# A nanobody against a bacterial GIY-YIG protein

The target is a bacterial protein containing a GIY-YIG domain. The site on it combines a helical face, which carries arginines and tryptophans, with a neighbouring strand and loop.

Target sequence: MHKQPAVYILASKRNGTLYVGVTSDLPKRVWEHKNNLVEGFTKRYRIHILVWYELHNNMESAILREKRIKGWKRSWKLRLIESINRDWQDLYHSIVWLDSGFRPLASA

Starting nanobody: QVQLVESGGGMVQPGGSLRLSCAASGFTFSNYLMSWVRRAPGKGPEWVSDIYPIDGVTYYADSVKGRFTISRDNAKNTLYLQMNSLKPEDTALYYCVKKQSIYRNIPDSWGQGTQVTVSS

Here is the predicted structure of the unmutated complex.
């Protein structure tokens, strides 16, 4: 399995409670959150919708980015999410294909 | 349609300064990671600098730290590179690059480039 560093944001709902995380395996990590296999904040507040993510070449870059985003005020996080996901769609379906070679979810 | 048009290149002596500009259109400029990439004669592309949207954090290649400054003006949809203390090694074609929002390190669109020549 090829590692793919990523920073991500989960939400409880549109404009809901946000969680910023970093992982080397985004599909697996989001699946774990959705199935309540991650103890803590996201399980307690049911923060399971993947609303934003960003792929990085290495974990150092991803961790630095994640730490900066965690410190942002809420309005900046909302702007970031809506820059790629205005409707707060659950992006989980679009990342399922990343494990098969980083192909776009849809080809037109 | 995404368009990136670089300008501001030219010939300068070592130690001189230039300011590159990149006029952007066809996308919401303020939402995207923007980069400068350069290509020296006979070499492949070399990343120079990034500027992130929203928080404005900047990163630089070691070869240009302290000498170059990337900036953006979201109201004018313009990316800048201020180049000071120029060296002959900085001679290259400089490209403005729009990065994909999801694939941080994958270029999405490139400009035509603007030539910088530093001759001693």

All structures and binding outcomes here are computed, not measured.

Of the nanobody's three binding loops, CDR1 and CDR2 meet the helical face, around target Arg65, Arg68, Trp76, Arg79 and Ser83. CDR3 runs along the strand and loop from target Tyr53 to Asn57. Each trial changes the baseline, meaning the best binder so far, and is compared with it.

## The three binding loops

In trial 1, Ser30→Asn + Asp55→Gly + Ser101→Tyr yields a binder predicted to grip far less firmly than the baseline. Binder Ser30 has a backbone hydrogen bond with target Arg79, binder Asp55 a salt bridge with target Arg68, and binder Ser101 only grazes target Glu54 and Ile84. The variant cannot be placed reliably. Glycine cannot form the salt bridge, a plausible cost, but no change is isolated.

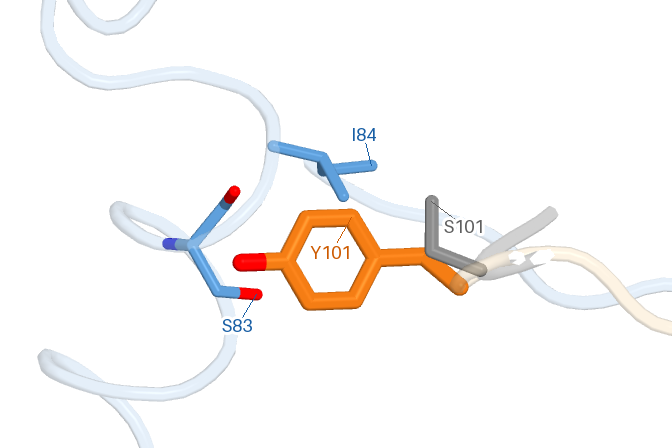
Ser101→Tyr laid onto the earlier pose near target Ser83 and Ile84, with the old side chain gray, the new one orange and target residues blue. Only one of the repeated predictions is pictured each time, with dashes for its possible hydrogen bonds; the text counts only contacts that most of the models share.

In trial 2, Tyr103→Phe is predicted to underperform the baseline. The tyrosine rests against target Leu55 and Leu98, while the variant has no dependable pose. Only a hydroxyl is removed, which suggests that a polar tip is useful here.

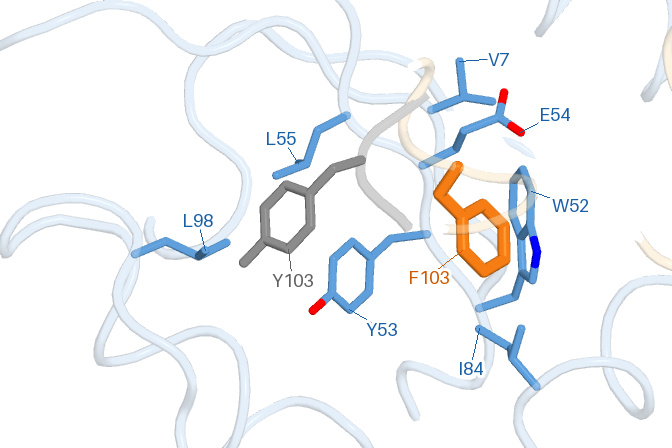
Tyr103→Phe laid onto the earlier pose, near target Tyr53, Leu55 and Leu98.

Trial 3, Asn105→Arg, is computed to be strongly affinity-reducing. The asparagine lies against target Asn57 and hydrogen-bonds to it. A long, charged arginine may not fit this close polar pairing, though its own contacts are unresolved.

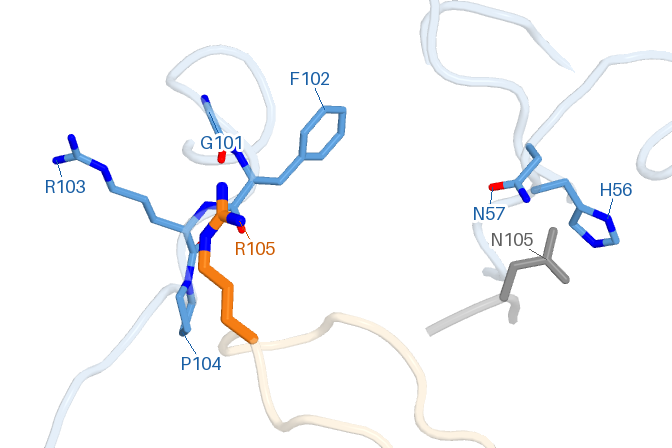
Asn105→Arg laid onto the earlier pose, near target His56, Asn57 and Arg103.

In trial 4, Tyr52→Trp + Ile54→Val + Tyr103→Phe gives a much weaker predicted grip. Binder Tyr52 leans on target Arg65, and binder Ile54 nestles among target Trp72, Trp76, Arg79 and Leu80. The changes enlarge the first, shorten the second and again remove the hydroxyl at binder position 103. With no trustworthy pose, the loss cannot be apportioned.

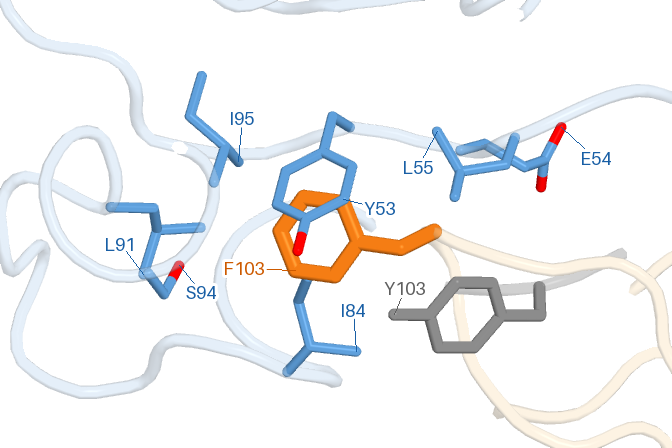
Tyr103→Phe laid onto the earlier pose, near target Tyr53, Leu55 and Ile84.

In trial 5, Tyr59→His is expected to fall short of the baseline. The tyrosine touches target Leu64, which a smaller, more polar ring might cover less well. The variant's placement is too uncertain to confirm this.

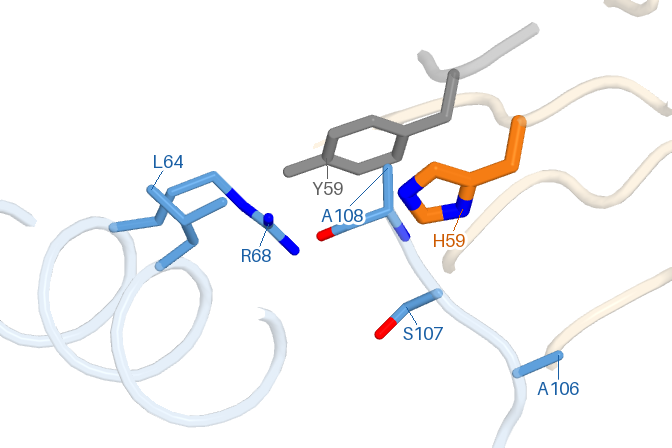
Tyr59→His near target Leu64 and Arg68.

## The helical face and adjoining strand

Trial 6, Ser101→Gln, is predicted to enhance affinity. Where serine scarcely reaches the target, glutamine hydrogen-bonds to target Ser83 and lies against target Ile84. Its extra length appears to bring a polar group within reach of the helix. Gln101 joins the baseline.

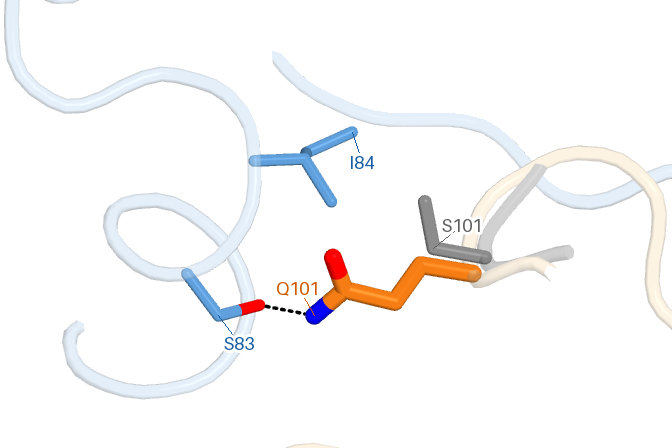
Ser101→Gln near target Ser83 and Ile84.

In trial 7, Ile54→Val yields a binder expected to hold far less firmly. Isoleucine sits among target Trp72, Trp76, Arg79 and Leu80, and the valine variant finds no convincing pose. So large an effect from one carbon suggests that this mostly hydrophobic pocket needs to be filled.

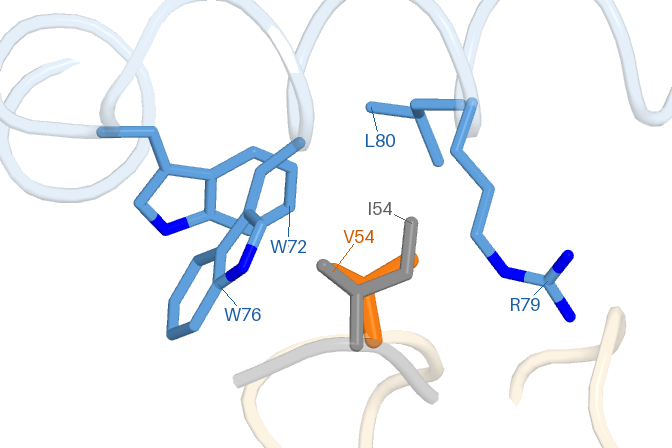
Ile54→Val with target Trp72, Trp76, Arg79 and Leu80.

In trial 8, Ile54→Leu + Tyr103→Arg + Ile106→Arg is predicted to trail the baseline by a wide margin. Beforehand, binder Ile54 occupies the pocket, binder Tyr103 touches target Leu55, and binder Ile106 has no lasting contact. Leucine's different branching may suit the pocket poorly, but the new pose is unreliable and either arginine could contribute.

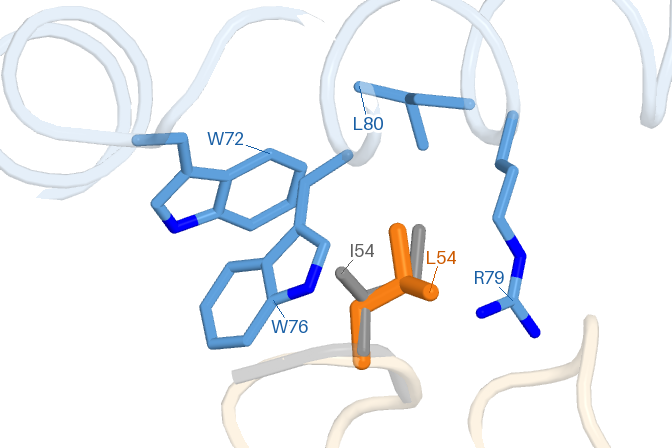
Ile54→Leu with target Trp72, Trp76, Arg79 and Leu80.

## CDR3 and the target strand

Trial 9, Gln100→Asn, is computed to be affinity-enhancing. Neither side chain touches the target steadily, but binder Arg104 gains a main-chain hydrogen bond with the backbone of target Leu55. The shorter residue may act indirectly, helping CDR3 settle along the strand. Asn100 is carried forward.

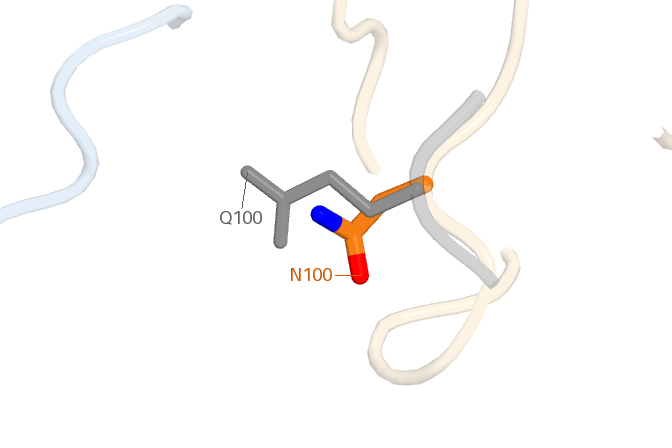
Gln100→Asn, with no target residue close enough to draw.

In trial 10, Tyr103→Arg + Arg104→Ile + Ile106→Thr gives a firmer predicted grip. Binder Arg103 still touches target Leu55, although it approaches the like charge of the target's own Arg103. Binder Ile104 gives up arginine's hydrogen bonds to target His56 and Ser61, but keeps the packing against target Glu54 and His56 and the backbone bond to target Leu55. Binder position 106 still makes no steady contact.

Elsewhere, binder Tyr59 gains a hydrogen bond to target Arg68, and binder Asn105 moves its hydrogen bond to the backbone of target Asn57. Isoleucine's preference for an extended backbone may help, but no single change can be credited. All three enter the baseline.

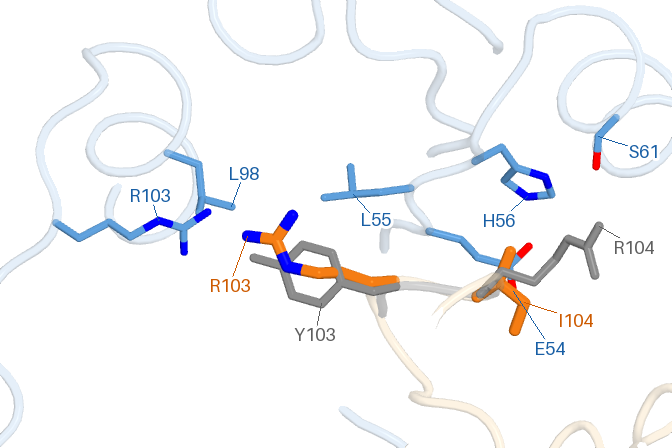
Arg104→Ile and Tyr103→Arg near target Glu54, Leu55, His56 and Arg103.

## CDR2 and CDR3 across the site

In trial 11, Asp55→Pro is predicted to rank far below the baseline. Aspartate forms a salt bridge with target Arg68, hydrogen-bonds to target Trp72, and touches both that ring and target Trp76. Proline's side chain can make neither polar interaction and constrains the backbone. Either effect could explain why no reliable pose emerges.

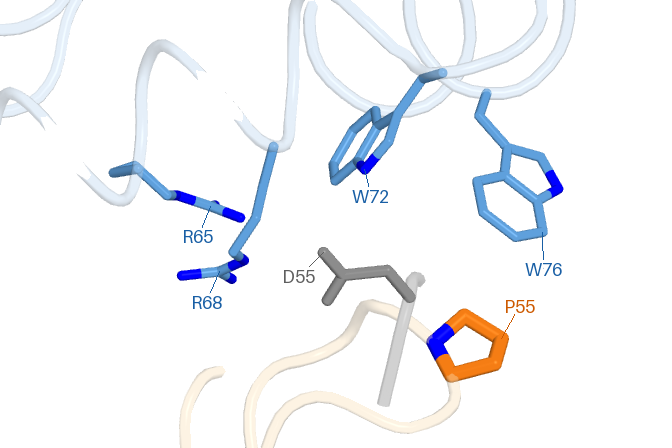
Asp55→Pro laid onto the earlier pose, near target Arg65, Arg68, Trp72 and Trp76.

Trial 12, Ile102→Tyr + Arg103→Glu + Asn105→Pro, sharply reduces predicted affinity. In the baseline, binder Ile102 lies against target Tyr53 and Leu55 and pairs with the latter's backbone, while binder Arg103 and Asn105 meet target Leu55 and Asn57 respectively. Added bulk, reversed charge or proline's rigidity could each disturb this stretch, and the variant's contacts cannot be assigned.

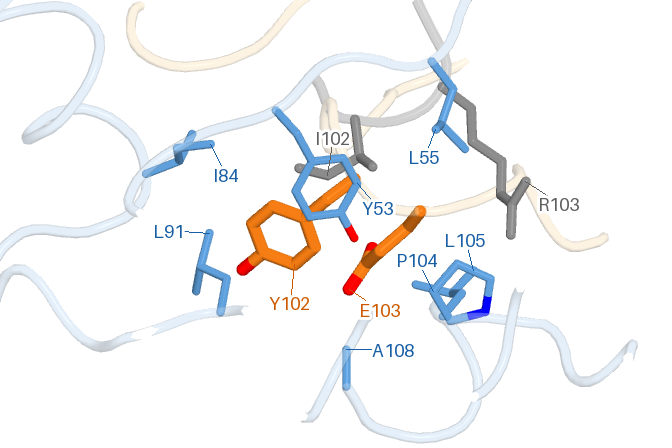
Ile102→Tyr and Arg103→Glu near target Tyr53, Leu55 and Ile84.

In trial 13, Ile54→Leu + Val57→Gly + Ile104→Val yields a much looser modelled grip. Binder Leu54 stays in the pocket but loses target Trp76, and binder Gly57 only brushes target Arg68, where valine lay against it. Binder Val104 retains isoleucine's contacts. Thinner packing in CDR2 is therefore the likelier cause, though the changes are not separated.

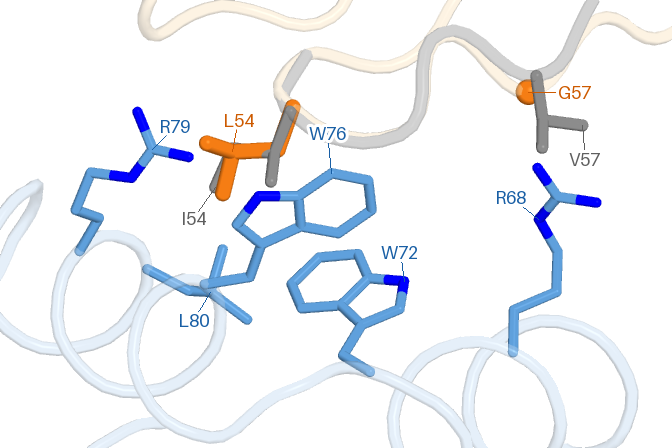
Ile54→Leu and Val57→Gly with target Arg68, Trp72, Trp76, Arg79 and Leu80.

In trial 14, Asn31→Asp + Val57→Ile + Arg103→Ile is expected to underperform the baseline. Binder Asp31 and Ile57 keep the contacts with target Ser83 and Arg68 respectively. Binder Ile103, however, only skims target Leu55 and Leu105, and binder Asn105 loses its bond to the backbone of target Asn57. This suggests a less well seated CDR3, without clearing the other changes.

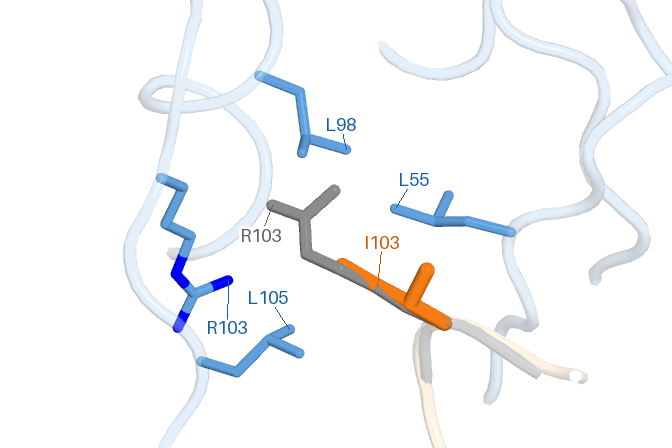
Arg103→Ile near target Leu55, Leu98, Arg103 and Leu105.

## Around target Arg68, Arg65 and Ser83

Trial 15, Val57→Phe, is computed to be roughly affinity-neutral. Both side chains rest on target Arg68, so there seems to be room for a ring but little to gain from it. The baseline keeps valine.

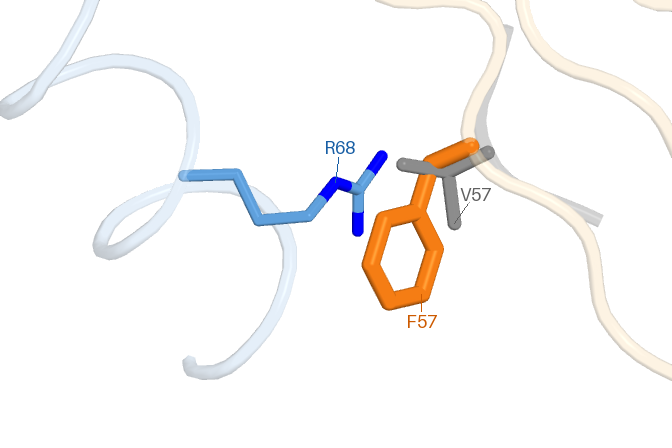
Val57→Phe beside target Arg68.

In trial 16, Tyr52→Trp yields a binder predicted to grip far less firmly. Tryptophan still meets target Arg65, but the nanobody shifts, losing the hydrogen bonds from its Gln101 to target Ser83 and from its Asn105 to the backbone of target Asn57. The larger ring apparently keeps its local contact at the expense of distant ones.

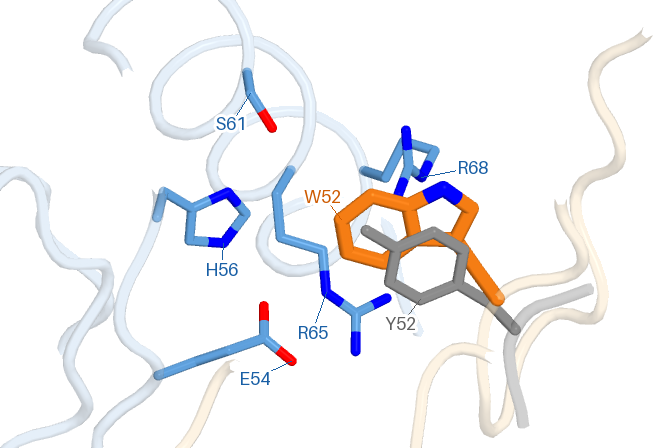
Tyr52→Trp near target Ser61, Arg65 and Arg68.

In trial 17, Gln101→Tyr falls far behind the baseline in predicted binding. Glutamine's contacts with target Ser83 and Ile84 disappear and the pose moves. Tyrosine lies against target Glu54 and takes over the backbone pairing with target Leu55 from binder Ile102, which also leaves target Tyr53. Binder Asp55 loses target Trp76 but gains a salt bridge to target Arg65, and binder Ile104 reaches target Tyr53 and Leu98. CDR3 seems to slip along the strand, at a cost the new contacts do not repay.

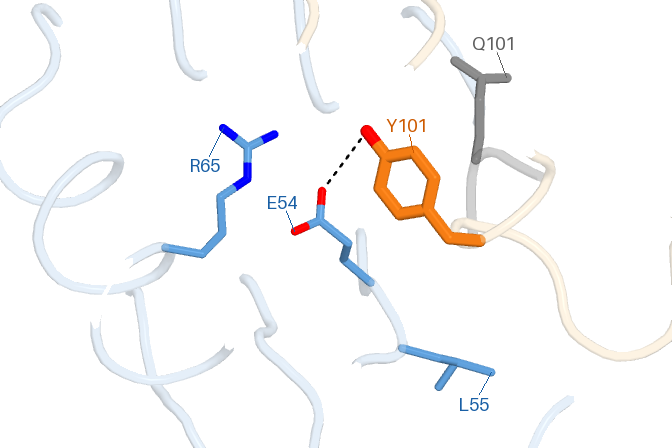
Gln101→Tyr, with the old binder laid onto the new pose, near target Glu54, Leu55 and Arg65.

## The whole interface

The best design comes from trial 10 and carries Gln100→Asn + Ser101→Gln + Tyr103→Arg + Arg104→Ile + Ile106→Thr. It is predicted to bind far better than the start, with a confidently modelled interface.

Final nanobody: QVQLVESGGGMVQPGGSLRLSCAASGFTFSNYLMSWVRRAPGKGPEWVSDIYPIDGVTYYADSVKGRFTISRDNAKNTLYLQMNSLKPEDTALYYCVKKNQIRINTPDSWGQGTQVTVSS

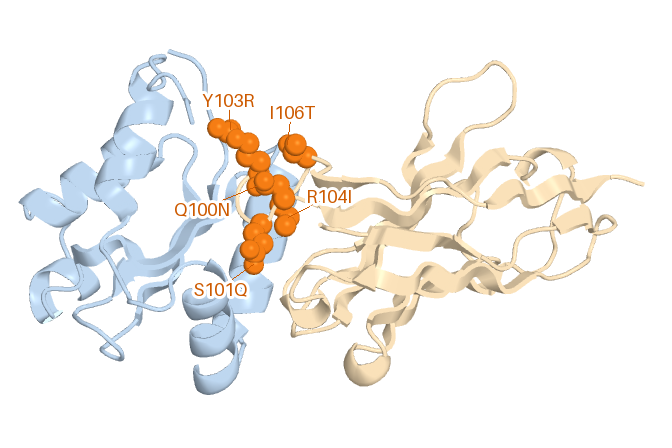
The final complex, with the target pale blue, the binder pale orange and side chains that differ from the start as orange spheres.

On the helical face, the predictions favor a closely fitted binder: Ile54 in the tryptophan-lined pocket, acidic Asp55 beside target Arg68 and Trp72, and tyrosines at binder positions 52 and 59. Binder position 57 accepts either valine or phenylalanine.

In the binder's CDR3, they favor Asn100, perhaps for loop shape, and the long, polar Gln101 to reach target Ser83. Binder Ile102 and Ile104 supply hydrophobic packing and backbone pairing along the strand, and the compact amide of binder Asn105 meets target Asn57. Binder position 103 seems to suit a long side chain with a polar tip.

The predictions disfavor shortening or reshaping binder Ile54, removing the acid of binder Asp55, and placing bulkier residues at binder positions 52, 101 or 105. A side chain that keeps or adds a contact can still lower predicted affinity if it pulls the rest of the interface out of place.